The starting design is a 122-residue nanobody that sits against the toxin CcdB mainly through its CDR3 loop, with further contacts from CDR1, CDR2 and the framework.

Target sequence: MRCNAPRANGRPSLRRTAPSPTSSPHLLTDQFDVYANVGQNKNIPYVVVVQSKIFDAAPRRVVIPLVRKSTQSPTPSRVTPELTVAGHSVILQPLETTSVPLAVLNKPAGTLKDQGQLIIDALEELFTRSFG

Starting nanobody sequence: QVQLVETGGGLVQAGGSLRLSCAASGNISSIYALGWYRQAPGKQRELVAAIYDGGSTNYADSVQGRFTISRDNAKNAVYLQMNSLTPEDTAVYFCNAIKLQGDWPGSYDEYWGQGTQVTVSS

The two are predicted to dock like this:
Amino acid sequence: MRCNAPRANGRPSLRRTAPSPTSSPHLLTDQFDVYANVGQNKNIPYVVVVQSKIFDAAPRRVVIPLVRKSTQSPTPSRVTPELTVAGHSVILQPLETTSVPLAVLNKPAGTLKDQGQLIIDALEELFTRSFG
Amino acid sequence: QVQLVETGGGLVQAGGSLRLSCAASGNISSIYALGWYRQAPGKQRELVAAIYDGGSTNYADSVQGRFTISRDNAKNAVYLQMNSLTPEDTAVYFCNAIKLQGDWPGSYDEYWGQGTQVTVSS
């Protein structure tokens, strides 16, 4: 075991384990990360990134709006599921999917990774139902 | 309409520094974000750094700690200080401005400069 304290008690050196103090915090996004909508539409507080990380080099991100449940939202369905962001209920709107410049995704609001299957199911319903 | 003009590109040795400038003119009120992008041959244009109307900044991981974006509102200019340059930083660098249109996030005006070449030799 190596000690690595500056001079006093010798901190152990972590040879093969490193804490991960940061993940891609500023100009990178993960799939299903949620950002505040920086535009003017108060009925759409958030967007969710649905683009795969293998396209992280791209200057844009494919996003889907998340609308407030109690504001003009339709009844949830497989294609418009209800999701939870930071304790708030929102409805996914896949028909409003769009591409935004990466720079406008600068106000993180959480993640929907644990609900990612609901998002995937909605996209599959939209694009693949009755295909073939 | 917003016009953006980049200056400051050139040839520099690895380990060296350059400062890029971008002058904005025209209707520059209400610009939400100013940024620097770069595009190397055969690659997609990538966002390098952004500065927002509130003064916050964001950087790509590949340039964090080496590059600094800054803004001078009196001169309507944005700058990119590039230190510790490596050959992987060789690219055409583009200035970009984003104005919000007020409705859905897909409703933006984007403006681009024509680019300035940065070449880092080993």
């Amino acid at each position: 075991m190596r000690c690595n304290a500056p001079r006093a008690n010798g901190r152990p050196s972590l040879r093969r384990t490193a804490p991960s103090p940061t993940s891609s915090p500023h100009l990178l996004t993960d799939q299903f990360d949620v950002y505040a909508n920086v535009g003017q539409n108060k009925n759409i507080p958030y967007v969710v990134v649905v683009q795969s990380k293998i396209f992280d080099a791209a200057p844009r991100r494919v996003v889907i709006p998340l609308v407030r449940k109690s504001t003009q939202s339709p009844t949830p369905s497989r294609v418009t599921p209800e999701l939870t962001v930071a304790g708030h209920s929102v409805i996914l709107q896949p028909l409003e999917t769009t591409s935004v410049p990466l720079a406008v995704l600068n106000k993180p609001a959480g993640t929907l990774k644990d609900q990612g299957q609901l998002i995937i199911d909605a996209l599959e319903e939209l694009f693949t139902r009755s295909f073939g | 309409q917003v016009q953006l003009v980049e200056t400051g590109g050139g040839l520099v040795q690895a380990g060296g520094s350059l400062r890029l400038s971008c002058a904005a003119s025209g209707n520059i009120s209400s610009i939400y974000a100013l940024g620097w992008y770069r595009q190397a041959p055969g690659k997609q244009r990538e966002l390098v750094a952004a500065i927002y109307d509130g003064g916050s900044t964001n950087y790509a991981d590949s340039v964090q700690g080496r590059f600094t974006i800054s803004r001078d509102n009196a001169k309507n200019a944005v700058y990119l200080q590039m230190n510790s340059l490596t050959p992987e930083d060789t690219a055409v660098y583009f200035c970009n401005a984003i104005k919000l249109q007020g409705d859905w996030p897909g409703s933006y005006d984007e403006y681009w400069g024509q680019g300035t070449q940065v070449t880092v030799s080993s």

Residues are numbered sequentially along each chain, without an antibody numbering scheme. All structures and binding effects are computed rather than measured, and may be mistaken.

In CDR3, binder Ile98 and Tyr108 cover target Pro101, Trp104 and Pro105 rest on target Val47, and Glu110 forms a salt bridge with target Arg60. Binder Tyr32 and Tyr52 lie against target Asn106, and framework Leu47 meets target Leu27 and Ala103. Every substitution is in the binder and is made on the baseline, the best design so far.

The first design changes Pro105 to Ile, where the proline lies against target Asn37 and Val47. The modelled interaction gets much stronger, and this becomes the baseline. Ile105 packs against target Val47 and Val104 and makes a backbone hydrogen bond to Asn37, while binder Asp103 gains backbone bonds to target Asn37, Gln40 and Asn41. Isoleucine supplies a backbone NH that proline lacks, as well as a branched hydrophobic side chain, and both plausibly help seat the loop.

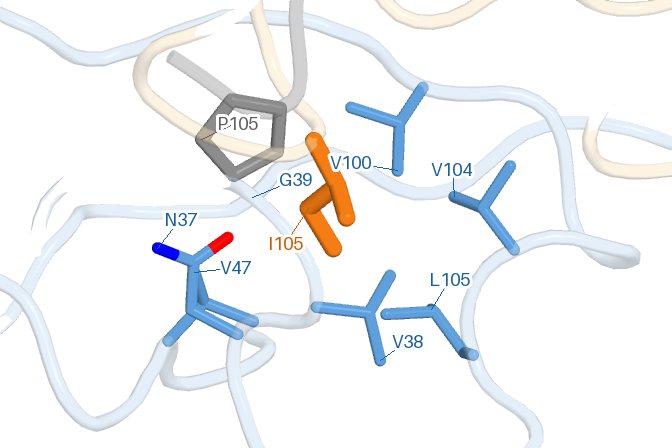
Pro105 to Ile near target Asn37, Val47 and Val104, with the old side chain gray, the new one orange and target residues blue. Only one of the repeated predictions is pictured each time, with dashes for its possible hydrogen bonds; the description keeps to bonds found in a majority of the models.

The next design combines Gly102 to Ser with Ile105 to Pro. The glycine bonds to the backbone of target Gln40, and the isoleucine holds the contacts just described. It is far less likely to bind, by the model. Ser102 only grazes the target, and the backbone bond from position 105 disappears. Proline's return probably accounts for much of the loss, though serine may contribute.

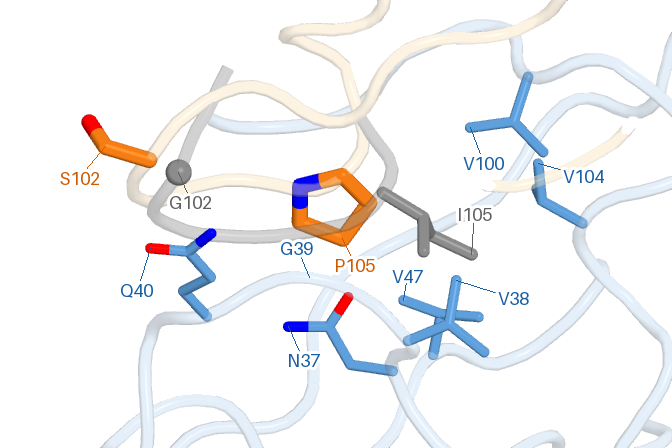
Ile105 to Pro and Gly102 to Ser, with target Asn37, Gln40 and Val47.

Gly102 to Ser is then paired with Asn58 to Leu, replacing a CDR2 residue that rests on target Leu27. The pair comes out far behind in the prediction. Ser102 keeps the bond to target Gln40, and Leu58 touches both target His26 and Leu27, so the contacts do not explain the drop.

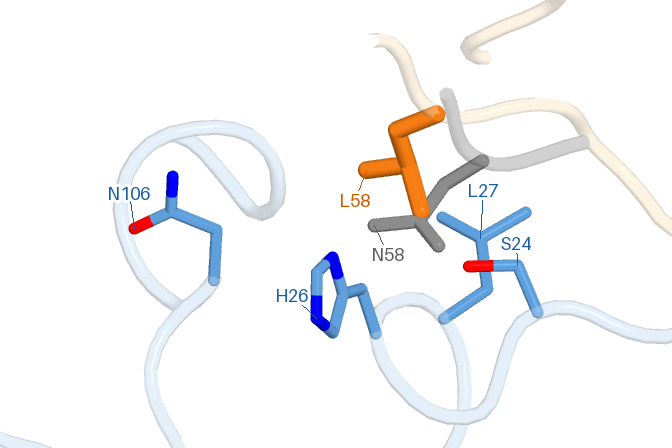
Asn58 to Leu beside target His26 and Leu27.

Asp103 to Asn accompanies Tyr108 to Leu. The aspartate binds the target's Asn37–Asn41 loop through its backbone, while the tyrosine covers target Val100 and Pro101 and hydrogen-bonds to Arg60 and the Ser99 backbone. Predicted binding is essentially unchanged, and the baseline stays. Asn103 preserves the backbone bonds, and Leu108 packs on target Pro101 and Val104. Hydrophobic coverage may make up for the tyrosine's lost polar contacts.

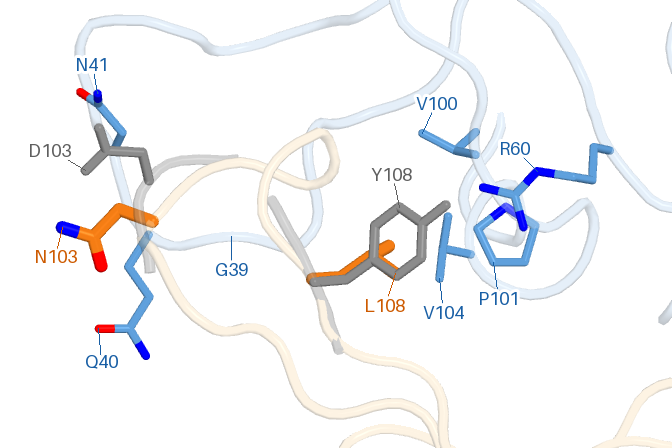
Asp103 to Asn and Tyr108 to Leu, with target Asn41, Arg60, Pro101 and Val104.

In CDR1, Tyr32 to Lys is made with Ala33 to Val. The tyrosine contacts target Val38, Val104 and Asn106, whereas the alanine has no persistent partner. This design is more likely to bind, by the model, and both substitutions enter the baseline. Lys32 lies along target Val38 and hydrogen-bonds to its backbone, and Val33 brushes target Ala103 and Val104. Either the new bond or the added bulk could be responsible.

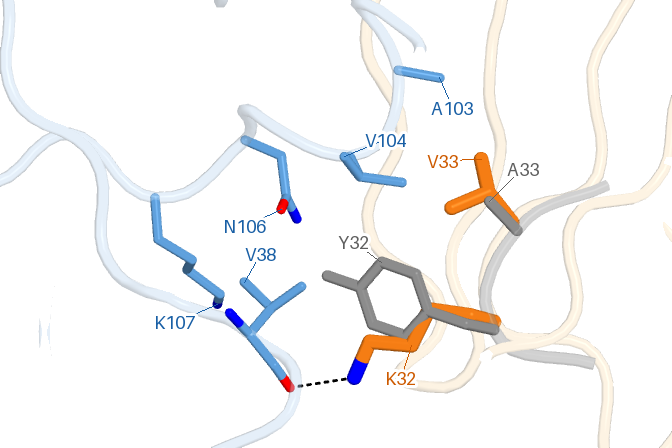
Tyr32 to Lys and Ala33 to Val, with target Val38, Ala103, Val104 and Asn106.

Another design joins Tyr52 to Arg with Asp103 to Ile. Tyr52 bonds to the backbone of target Ala103 and lies against Asn106, and Asp103 engages target Asn37, Gln40 and Asn41. The substitutions are predicted to diminish binding sharply. No reliable pose emerges, so new contacts cannot be assigned. Losing the aromatic ring, or placing a branched residue in the CDR3 turn, might disrupt the fit.

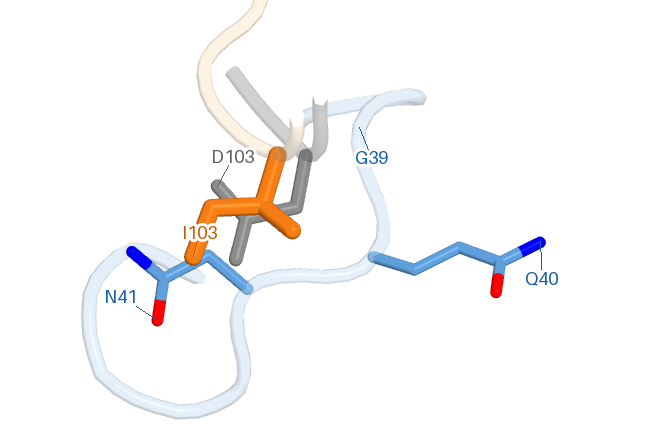
Asp103 to Ile, with target Gly39, Gln40 and Asn41.

Asn58 to Trp is tested alone, at a position now touching target Pro25 and Leu27. The modelled interaction gets weaker. Trp58 only skims target Ser24, and binder Leu47 also loses its contact with target Leu27, suggesting that the large ring fits poorly at this edge.

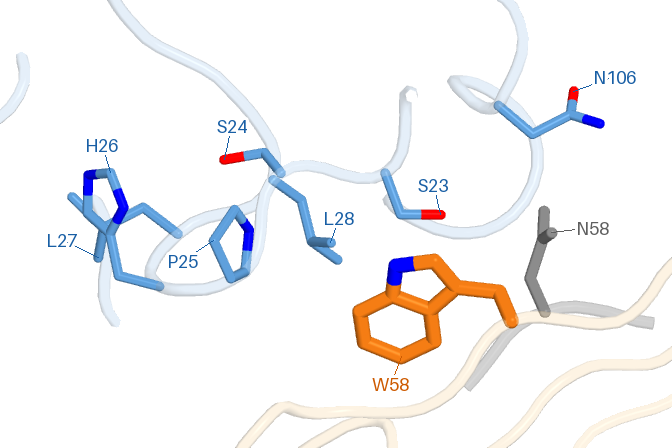
Asn58 to Trp near target Ser24, Pro25 and Leu27.

Asn58 to Leu returns with Tyr59 to Arg. The asparagine rests on target Pro25 and Leu27, and the tyrosine makes only glancing contact with His26 and Leu27. This design comes out behind in the prediction. Leu58 again meets target His26 and Leu27, Arg59 finds no stable partner, and binder Asp103 loses its backbone bond to target Gln40. Leucine at 58 is common to two setbacks, but is never tested alone.

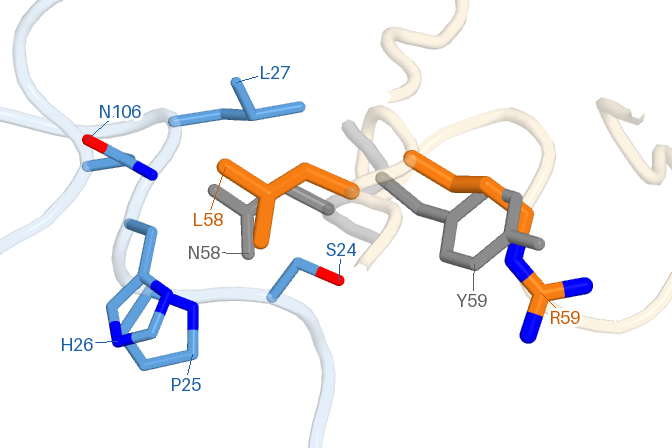
Asn58 to Leu and Tyr59 to Arg, with target Pro25, His26 and Leu27.

Trp104 to Tyr replaces a ring that spans target Asn37, Ile44, Val47 and Pro65. The substitution is predicted to diminish binding and is not kept. Tyr104 retains only target Ile44 and Pro65, so the smaller ring appears to cover less of the patch in this baseline.

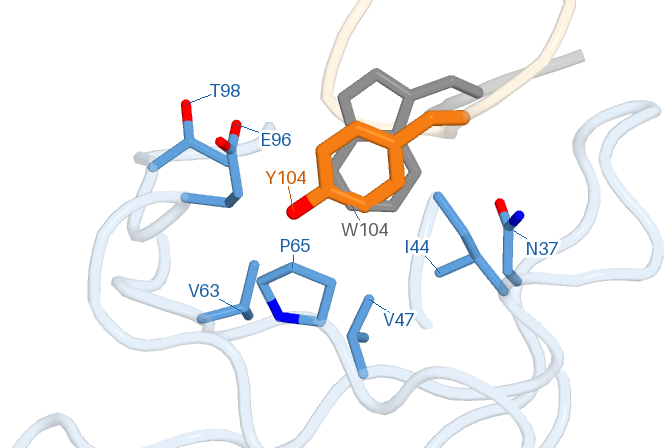
Trp104 to Tyr among target Asn37, Ile44, Val47 and Pro65.

Ile105 to Thr is combined with Glu110 to Ile. Ile105 contacts target Asn37, Val38, Val47 and Val104, and Glu110 pairs with target Arg60. The modelled interaction becomes much weaker. Thr105 adds hydrogen bonds to target Asn37 and Val38 but leaves Val47, while Ile110 scarcely reaches Pro101. The new bonds apparently cannot offset the lost packing and salt bridge, whose separate costs are unknown.

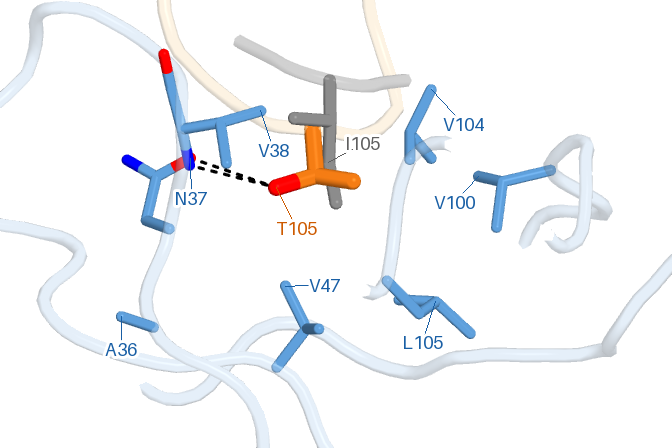
Ile105 to Thr, with target Asn37, Val38, Val47 and Val104.

Ile105 to Pro next appears with Tyr108 to Lys, altering the same isoleucine and a tyrosine that contacts target Arg60 and Pro101. By the model, the design is much less likely to bind. Pro105 loses target Asn37 and Val47, and Lys108 makes no lasting contact. Proline again lacks the backbone donor, and a positive charge probably suits neither the hydrophobic surface nor the nearby arginine.

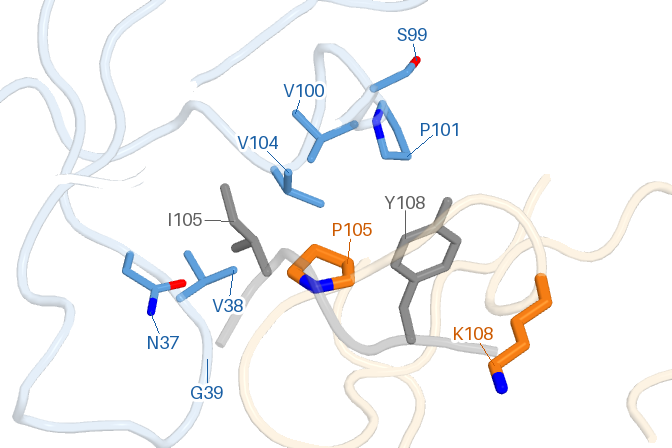
Ile105 to Pro and Tyr108 to Lys, with target Asn37, Val38, Val100 and Pro101.

Lys32 to Tyr is paired with Trp104 to Tyr. The lysine contacts target Val38, and the tryptophan spans target Asn37, Ile44, Val47 and Pro65. Together they are predicted to boost binding, giving a new baseline. Tyr32 regains target Val104 and Asn106, binder Val33 and Tyr52 both pack on target Ala103, and Tyr104 keeps only Ile44. Because Tyr104 alone was unfavorable, the gain likely comes from restoring Tyr32 beside Val33, or from the combination. This also hints that valine drove the earlier CDR1 gain.

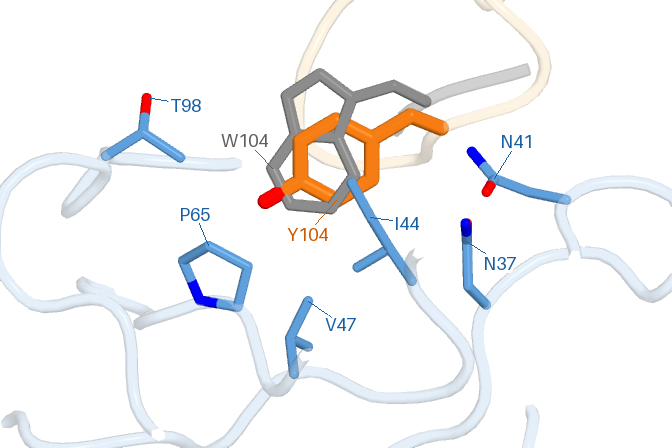
Trp104 to Tyr, with target Ile44, Val47 and Pro65.

Asp103 to Tyr alters a residue that touches target Gln40 and bonds through its backbone to Asn37 and Asn41. The prediction comes out about level, so the aspartate stays. Tyr103 retains these contacts and adds target Val38, consistent with a position that works mainly through its backbone.

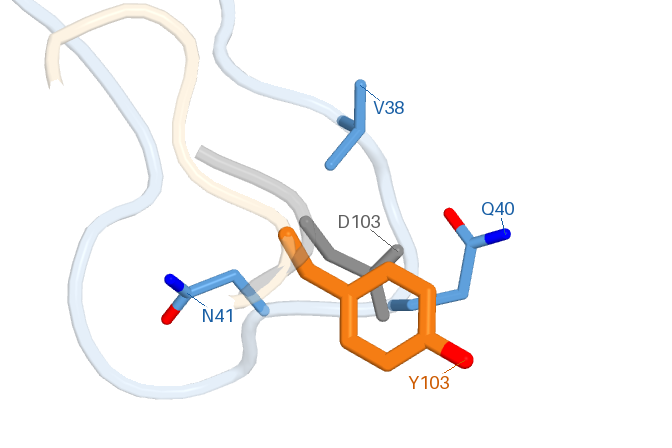
Asp103 to Tyr beside target Val38, Gln40 and Asn41.

The same Asp103 to Tyr substitution is then made with Tyr108 to Val, removing the ring that contacts target Arg60, Ser99, Val100 and Pro101. This design falls far behind in the prediction. Tyr103 still bonds to the target loop, but Val108 touches only Pro101. Since Tyr103 alone was neutral, valine is the likely cause, perhaps being too short to cover the surface as leucine did.

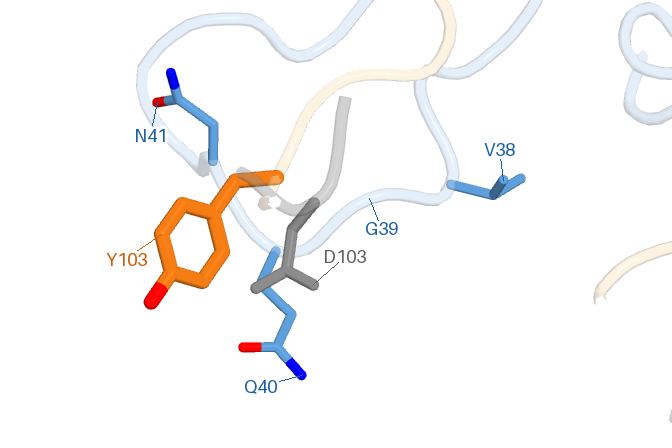
Asp103 to Tyr, with target Val38, Gly39, Gln40 and Asn41.

Gly102 to Asp adds a side chain to a residue whose backbone bonds to target Asn41. The modelled interaction holds about steady, and the baseline is retained. Asp102 keeps the same bond, suggesting that glycine is not essential here.

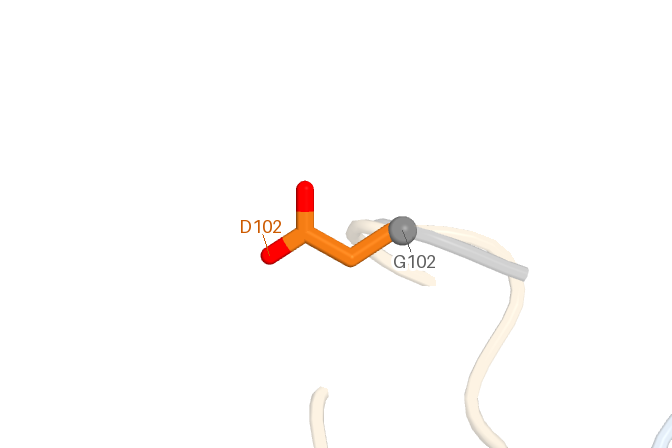
Gly102 to Asp, with no target residue close enough to be drawn.

The best design overall carries Ala33 to Val, Trp104 to Tyr and Pro105 to Ile. It is far more likely to bind than the starting nanobody, by the model, and its interface is predicted with confidence.

Final nanobody sequence: QVQLVETGGGLVQAGGSLRLSCAASGNISSIYVLGWYRQAPGKQRELVAAIYDGGSTNYADSVQGRFTISRDNAKNAVYLQMNSLTPEDTAVYFCNAIKLQGDYIGSYDEYWGQGTQVTVSS

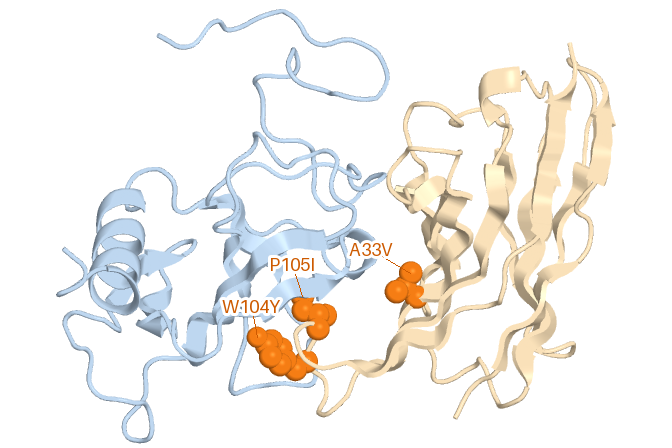
The final complex, with the target pale blue, the binder pale orange and side chains that differ from the start shown as orange spheres.

Against CcdB, the predictions favor a CDR3 that bonds its backbone to the target's Asn37–Asn41 loop while covering the adjacent hydrophobic surface. Binder position 105 gives the clearest signal, preferring a hydrophobic residue with a free backbone NH, such as isoleucine, against target Asn37, Val47 and Val104. Position 108 suits tyrosine, or possibly leucine, over target Pro101. Position 104 carries an aromatic ring against target Ile44, with the better choice possibly depending on CDR1. Position 103 accepts aspartate, asparagine or tyrosine, and 102 accepts glycine or aspartate.

The favored arrangement also places binder Tyr32, Val33 and Tyr52 around target Ala103, Val104 and Asn106, keeps Asn58 beside target Leu27, and pairs Glu110 with target Arg60, although Tyr52 and Glu110 are never changed alone. The predictions argue against proline at 105, valine at 108 and tryptophan at 58. Serine at 102, leucine at 58, threonine at 105 and lysine at 108 also warrant caution, though they appear only in combinations.